The target is a terminase large subunit domain-containing protein from Hafnia.

Target sequence: MTQTAQNKKYAAELDQLLPHFFPHQLNWHKAKKHKTRHITASRQIGCDYYFAFEALQNAIATGEDQIFLGGTIAQAQIASPYIFGFVYKAQLEGLLEGFNITRHHPQHLVLPNGAKISFLSPKCRLSSFHGNVYVPNYAWSDNPRNMIAAASSLSMYKGNSRTFYTSVSDQKGAYEAYQRILAHRDVWTDKVDLYQAQNGDSGMLSALSIEEIKHSFTPDQFNMLMMCQWPQESAE

Starting nanobody (VHH) sequence: EVQLVESGGGQVETGGSLRLSCQASGSILSFDIMAWFRQRPGKEREFVATILIESGITTYGSSVKGRFTISRDNAKSTVYLQMNSLKPEDTAVYYCYALVYLEESWGQGTQVTVSS

Structure prediction before any mutation:
């Protein structure tokens, strides 16, 4: 089997994991053709888990590099154990036989087809990177505007995409950055609060789990972090 | 809207060098990105090089890495593309690009022709 034929086989095999995702995650999967996406999401509804899967599947299917861009390298690296977890899960089901990921460097994973999945921050040397960019929690960085600029720079090829996903933040500049991304004429957007994620048929977001989450936060924090409510908008 | 004016295009032999300039209508200090794109005959417009204005960090397309250098002069509100070791496949219309908080601006383009 040629390398290209094997890559197509592996990518198709990962589709067999799709029934394990919640409806909101599958909605994001259907939207992956868009160059610019923005998701406002509750915490604890599986953003990092899902986008790690998408990046892995895209890297396998296309050979294109994928980049997780965090406010820090550590924030970007949150996706790494999920990527290994998907490979392990697939192999337990008899899929991805012979597929291996090499951790060449703490900031890079290298796939058998040569694609790299990189974990960067805006402070990294970016001159040799380009690809499909995932920007977790940009609204919690110390410079959300710079996160947008760096992501745009890394995804300049026409076929490359950029996806911004974040819980709502009261950090300086976060709301302005959110408004600017949503005002972009070609952006695909979604907003998923904690209860909307629960209605996706998962017992894991049961009322008991939600009550424990509410107990962990003040009402204002809960509204921001779990209900996607910008403090600036509630004062209207 | 930002206006961008390219200059420095022309004809050059294989192995030669050329420097493109792009002057912005106002200060570039508030810009997020300036960049160069090109459109080769029969091809779609493609990324060549970027510079993040605040940090000075640059990125390059794989086909030009090591041969082209993007730089800027903030005082002149100008971005440059130094093109060395030119090849016939570098023949294209080169476009200046600016990004200011997700608002894109494009120059009119300048022709670069690399002869055998």
């Amino acid at each position: 089997m040629t390398q290209t034929a094997q890559n197509k086989k592996y990518a198709a095999e990962l589709d067999q994991l799709l029934p394990h995702f919640f409806p909101h995650q599958l909605n994001w999967h259907k939207a992956k053709k868009h160059k610019t996406r923005h998701i406002t999401a509750s915490r604890q509804i599986g953003c990092d888990y899902y986008f790690a899967f998408e990046a892995l599947q895209n890297a396998i299917a296309t050979g294109e590099d994928q980049i997780f861009l965090g406010g820090t390298i550590a924030q970007a690296q949150i996706a790494s154990p999920y990527i290994f977890g998907f490979v392990y899960k697939a192999q337990l089901e008899g899929l991805l036989e012979g597929f291996n990921i090499t951790r060449h460097h703490p900031q890079h994973l290298v796939l058998p087809n040569g694609a790299k999945i990189s974990f960067l921050s805006p402070k990294c040397r970016l001159s040799s990177f380009h690809g499909n960019v995932y920007v977790p929690n940009y609204a919690w960085s110390d410079n959300p505007r710079n996160m947008i600029a760096a992501a745009s720079s890394l995804s300049m090829y026409k076929g490359n995409s950029r996806t911004f996903y974040t819980s709502v933040s009261d950090q300086k500049g976060a709301y302005e950055a959110y408004q600017r991304i949503l005002a972009h004429r070609d952006v695909w957007t979604d907003k998923v609060d904690l209860y909307q994620a629960q209605n996706g048929d998962s017992g894991m977001l049961s009322a008991l789990s939600i009550e424990e989450i509410k107990h962990s936060f003040t009402p204002d924090q809960f509204n921001m972090l779990m209900m996607c409510q910008w403090p600036q908008e509630s004062a209207e | 809207e930002v206006q961008l004016v390219e200059s420095g295009g022309g004809q050059v032999e294989t192995g030669g060098s050329l420097r493109l300039s792009c002057q912005a209508s106002g200060s570039i200090l508030s810009f997020d990105i300036m960049a160069w794109f090109r459109q080769r005959p029969g091809k779609e417009r493609e990324f060549v090089a970027t510079i993040l204005i605040e940090s000075g960090i640059t990125t390059y397309g794989s086909s030009v890495k090591g041969r082209f250098t993007i730089s800027r002069d903030n005082a002149k509100s100008t971005v440059y593309l130094q093109m060395n070791s030119l090849k016939p496949e570098d023949t294209a219309v080169y476009y200046c690009y600016a990004l200011v908080y997700l608002e894109e601006s494009w120059g009119q383009g300048t022709q670069v022709t690399v002869s055998s």

All structures and effects on binding described here are computed predictions that have not been tested experimentally.

The first variant carried T59V in the nanobody's CDR2 (numbered sequentially along the chain), and the modelled interaction became much stronger. Threonine had rested against target L126 and S127 and hydrogen-bonded to S153. Valine, similar in size but nonpolar, lay against L126 and S153. Hydrogen bonds to S153 disappeared both here and at binder T50, suggesting that nonpolar contact beside L126 was worth more than those bonds. This variant became the parent sequence.

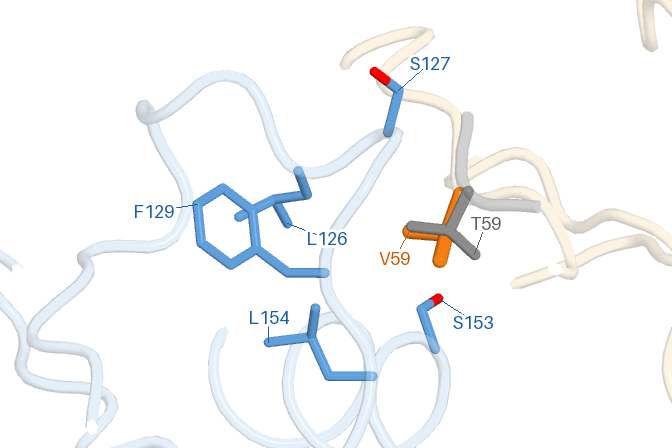
T59V near target L126, S127 and S153, with the old side chain in gray, the new one in orange and target residues in blue. Each close-up shows one of several predicted models, with close polar atoms joined by dashes; the text counts only contacts that most of the models share.

Y101N, in CDR3, made the modelled interaction much weaker. The parent's tyrosine contacted target R145, I148, E176, A177 and R180, with a hydrogen bond to E176. No reliable binding arrangement emerged with asparagine, which was probably too small to span those helical residues.

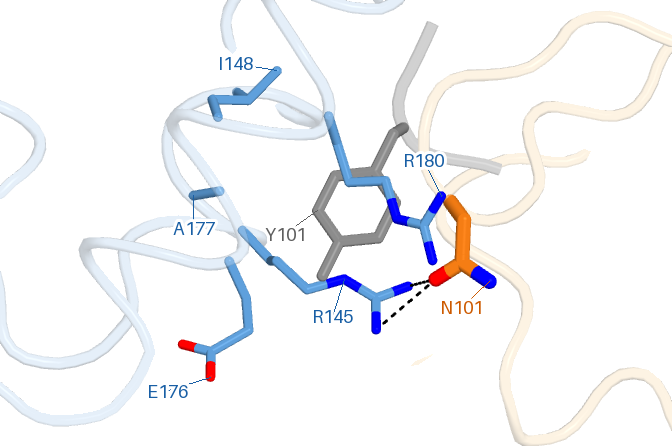
Y101N with target R145, I148, E176, A177 and R180.

In CDR1, I33W weakened the modelled interaction sharply. Isoleucine had fitted against target A149, S152, S153 and M156, whereas the tryptophan variant could not be placed with confidence. A bulky double ring may not fit so close to the target helix.

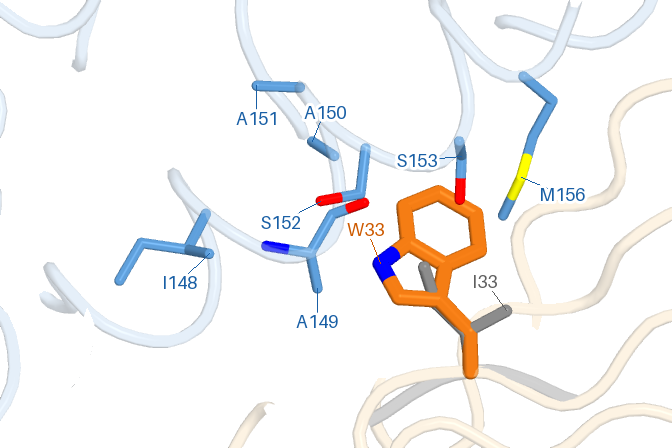
I33W overlaid on the parent's pose, near target A149, S152, S153 and M156.

With D32M, also in CDR1, the modelled interaction was far weaker than the parent's. Aspartate had formed a salt bridge with target R145. Methionine touched R145, I148 and A149 but could not pair with the charge, and binder Y101 and L102 lost contact with target E176 and I148, respectively. The added nonpolar contact apparently could not cover these losses.

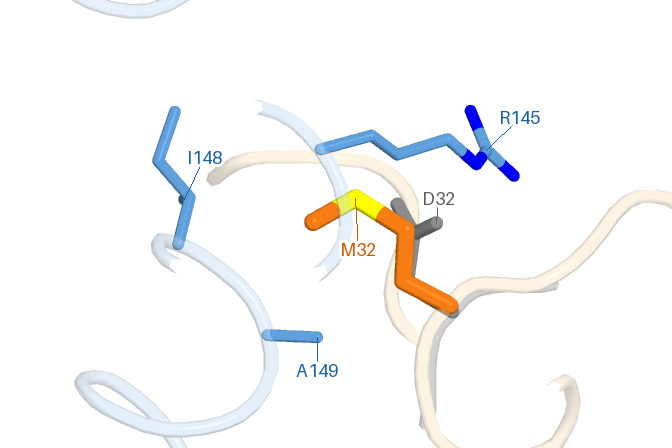
D32M beside target R145, I148 and A149.

The CDR3 mutation L102E greatly weakened the modelled interaction. Leucine had nestled among target I148, I181 and H184, and with glutamate the complex had no dependable predicted structure. The likely cause was the cost of burying a charge in a largely hydrophobic patch.

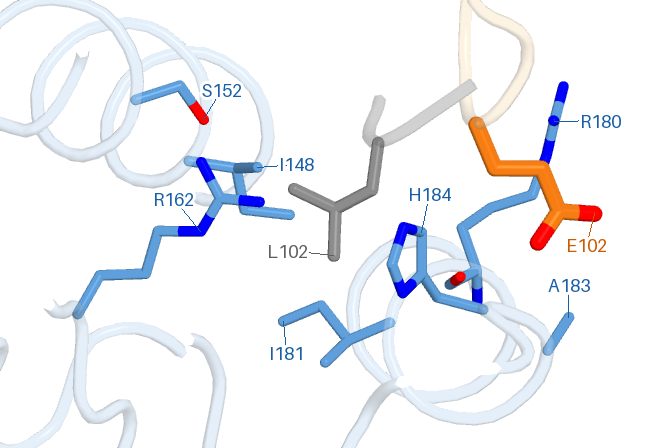
L102E superimposed on the parent's pose, with target I148, I181 and H184.

I57L, in CDR2, left the modelled interaction about the same. Isoleucine had leaned on target L126, while leucine only grazed P122, C124 and L126. A close fit here seemed to matter little, and the parent sequence kept I57.

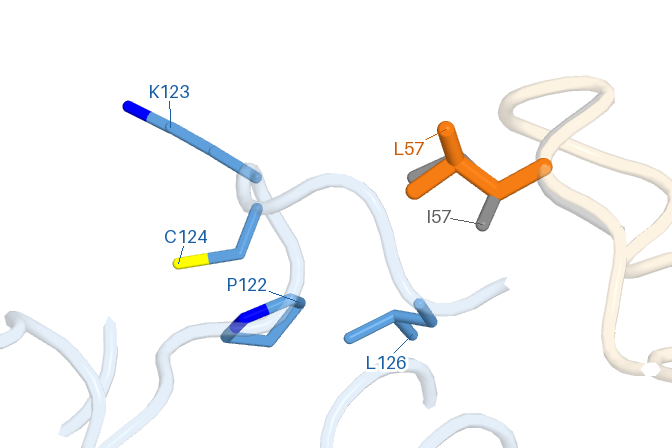
I57L alongside target P122, C124 and L126.

E54R reversed a charge in CDR2, and the modelled interaction got stronger. Glutamate had only brushed target N143, and arginine ended up near target R145. Like charges would ordinarily repel, so the contacts do not explain the gain. E54R joined T59V in the parent sequence.

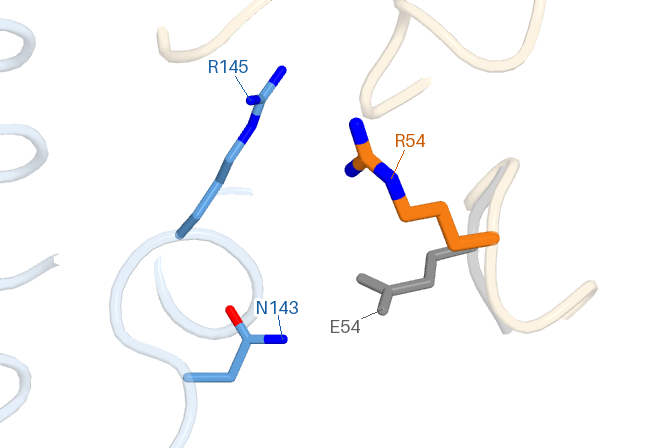
E54R with target N143 and R145.

Back in CDR3, Y101K produced a much weaker modelled interaction. Tyrosine had still stretched from target R145 and I148 across to E176, A177 and R180, but the lysine variant's position was uncertain. Lysine lacks the flat ring, and its charge may have been unwelcome between the target arginines.

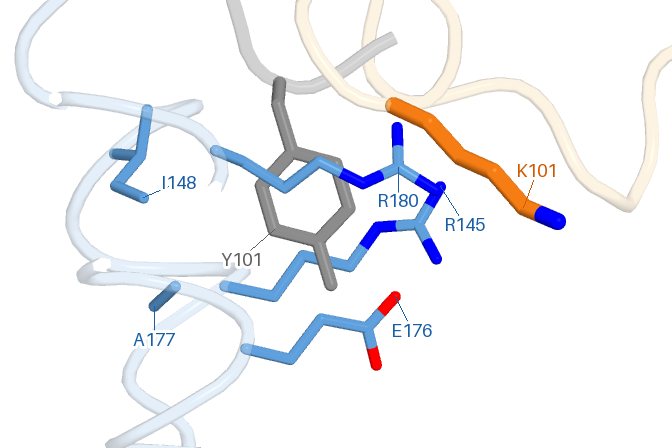
Y101K laid over the parent's pose, near target R145, E176 and R180.

When Y101R put arginine at the same position, the modelled interaction weakened greatly. No trustworthy arrangement of the complex was found. Arginine has a flat end, but it is charged and sits on a flexible chain, probably a poor substitute for a ring lying against target I148, R145 and R180.

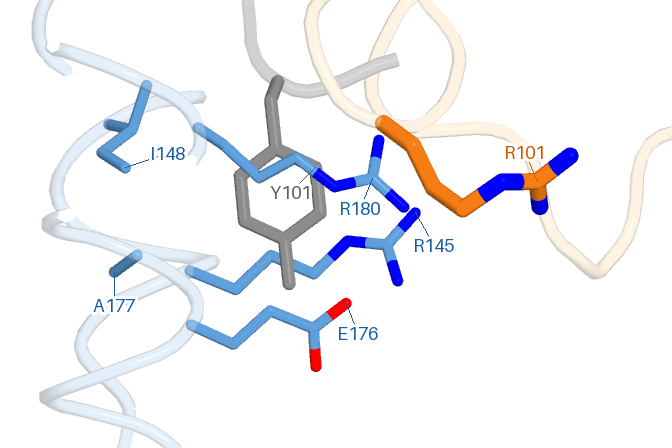
Y101R overlaid on the parent's pose, with target R145, I148 and R180.

L99E, in CDR3, strengthened the modelled interaction. Leucine had made only glancing contact with target S152, whereas glutamate hydrogen-bonded to it. Binder D32 also gained contact with target A149. The glutamate plausibly helped because it found a polar partner while giving up little hydrophobic contact. The parent sequence now carried T59V, E54R and L99E.

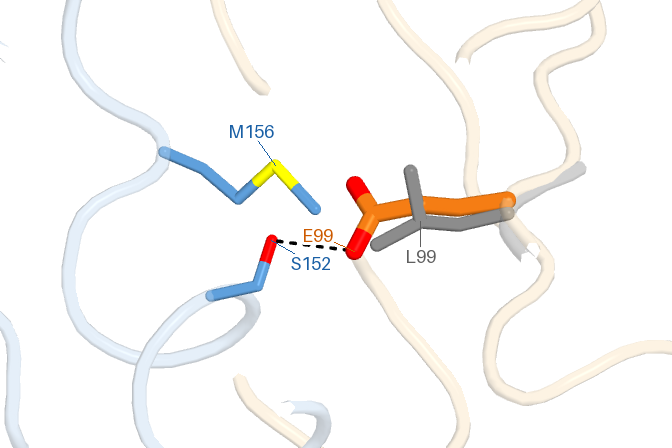
L99E near target S152 and M156.

Next door, V100E made no appreciable difference to the modelled interaction. Valine had scarcely reached target R145 and R180, and glutamate formed salt bridges with both, while binder Y60 lost its packing against target S127. The cost of drawing charged groups out of water may have offset the new pairings. The mutation was not kept.

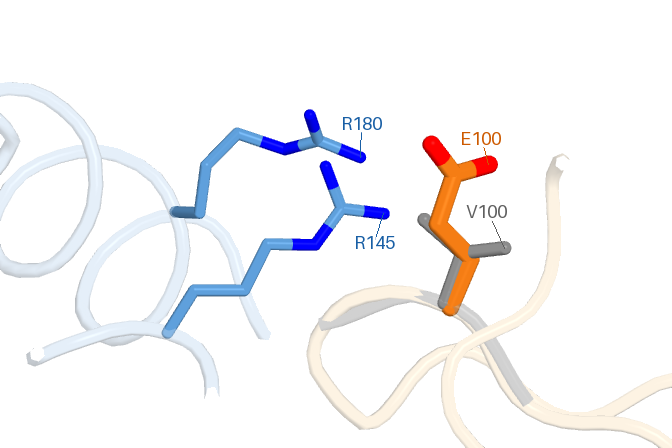
V100E with target R145 and R180.

The modelled interaction became far weaker with Y101H in CDR3. Histidine retained tyrosine's contacts with target R145 and R180 but not those with I148, E176 and A177. Binder E44 also lost packing against target K158. A smaller, more polar aromatic ring apparently could not cover enough of this surface.

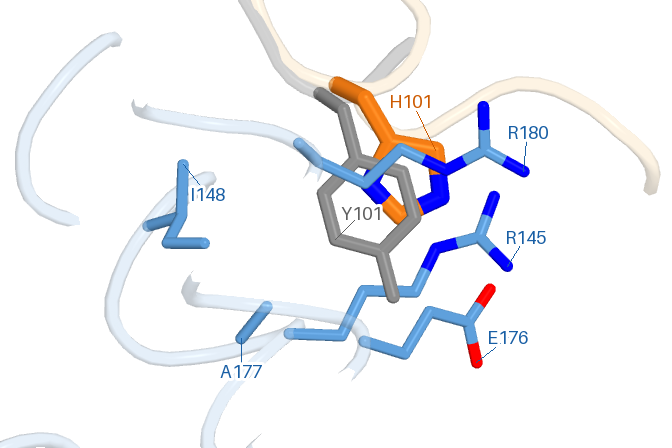
Y101H among target R145, I148, E176, A177 and R180.

L102F enlarged the neighboring CDR3 side chain and left the modelled interaction essentially unchanged. Phenylalanine kept leucine's contacts with target I148, I181 and H184 and also reached T36, S152, R162 and F164. However, the backbone hydrogen bond to H184 disappeared, binder I33 lost contact with target S152 and S153, and binder Y101 with target E176. Gains and losses seemed to cancel, and L102 stayed.

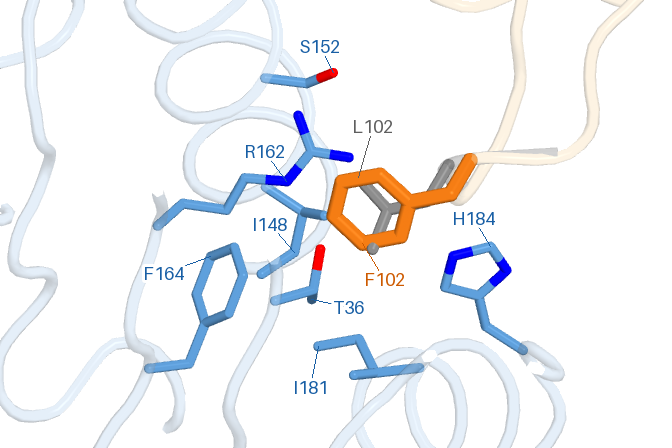
L102F with target T36, I148, F164, I181 and H184.

Y101T, in the same loop, gave a weaker modelled interaction. Threonine touched target I148 and R180 and hydrogen-bonded to R180, but gave up tyrosine's contacts with R145, E176 and A177. Binder I33 also lost contact with target S153. Keeping I148 and adding a hydrogen bond may explain why this setback was milder than those from the other replacements of Y101.

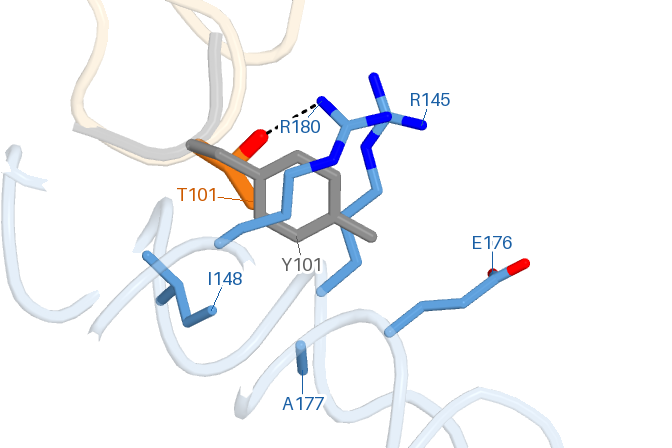
Y101T beside target R145, I148 and R180.

After V59P in CDR2, the modelled interaction was about as strong as before. Proline contacted target S127 instead of L126 and S153. The backbone hydrogen bonds from binder T58 and Y60 to S127 were lost, perhaps because proline constrained the chain. In possible compensation, binder S30 and R54 gained hydrogen bonds to target R145 and N146, respectively, while binder L52 traded target A150 for S153. The parent sequence retained valine.

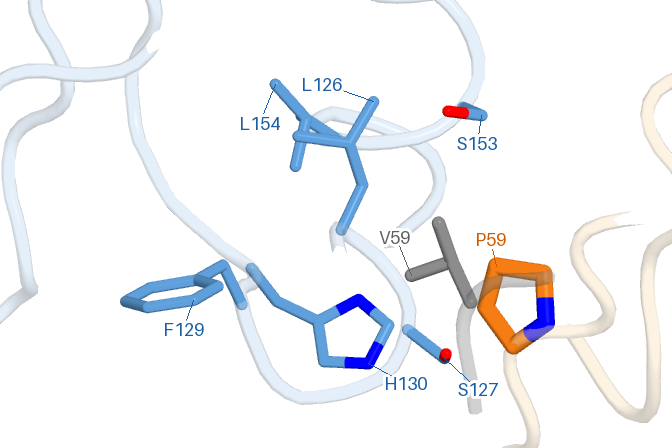
V59P near target L126, S127 and S153.

The CDR3 mutation L102I weakened the modelled interaction. Isoleucine preserved the contacts with target I181 and H184, including the backbone hydrogen bond, but no longer reached I148. Binder Y60 also lost packing against target S127. Branching closer to the backbone seemed to suit this hydrophobic patch less well.

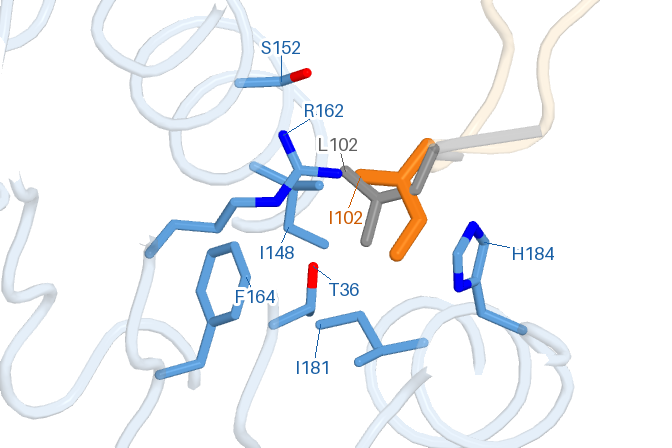
L102I with target I148, I181 and H184.

The same exchange in CDR2, L52I, had no clear effect on the modelled interaction. Isoleucine kept leucine's contacts with target A149 and A150 and added S153, while binder D32 and Y60 lost packing against target A149 and S127, respectively. It appeared to be an even trade and was not carried forward.

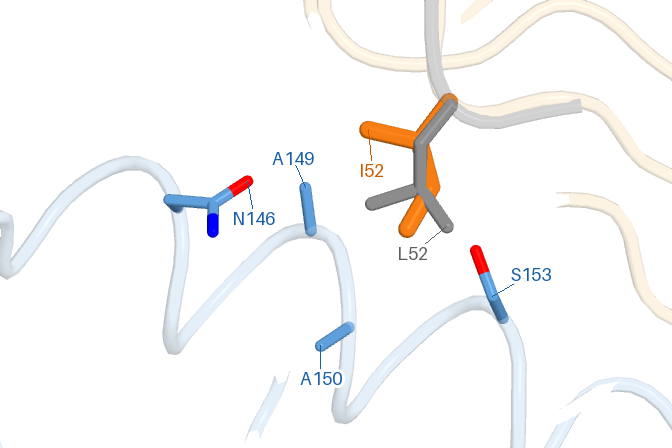
L52I alongside target A149, A150 and S153.

The best design combined T59V, E54R and L99E, with a confidently predicted interface and a much stronger modelled interaction than the starting nanobody.

Final sequence: EVQLVESGGGQVETGGSLRLSCQASGSILSFDIMAWFRQRPGKEREFVATILIRSGITVYGSSVKGRFTISRDNAKSTVYLQMNSLKPEDTAVYYCYAEVYLEESWGQGTQVTVSS

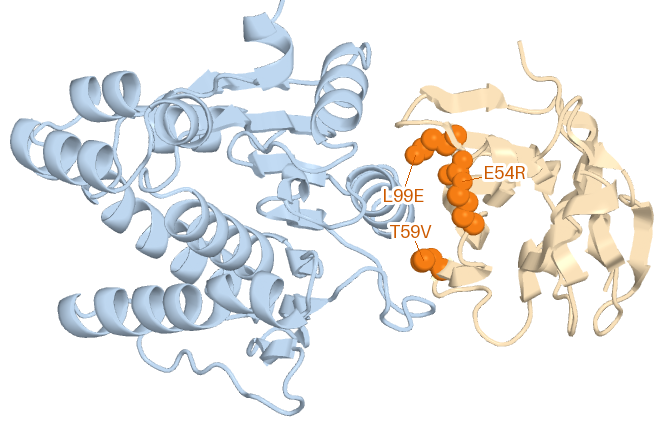
The final complex, with the target in pale blue, the binder in pale orange and the side chains changed by T59V, E54R and L99E as orange spheres.

Against this target, the predictions favor a binder that covers the helical surface around target R145, I148, R180 and I181. On the binder, that means tyrosine's broad ring at 101, a hydrophobic side chain at 102 that reaches target I148 (leucine or phenylalanine), and aspartate at 32 to pair with target R145. They also favor isoleucine over tryptophan at binder position 33, a small nonpolar residue at 59, and glutamate at 99 to hydrogen-bond with target S152. Arginine is preferred to glutamate at 54, for reasons the contacts leave open. Binder F37, F47 and Y97 against target M156, and binder E44 paired with target K158, also form part of the modelled interface but were never varied.

The predictions argue against smaller or positively charged replacements at 101, glutamate or isoleucine at 102, a bulky ring at 33, and exchanging the salt bridge at 32 for nonpolar contact. They tolerate swaps between leucine and isoleucine at 52 and 57, and they show no clear benefit from extra salt bridges at 100.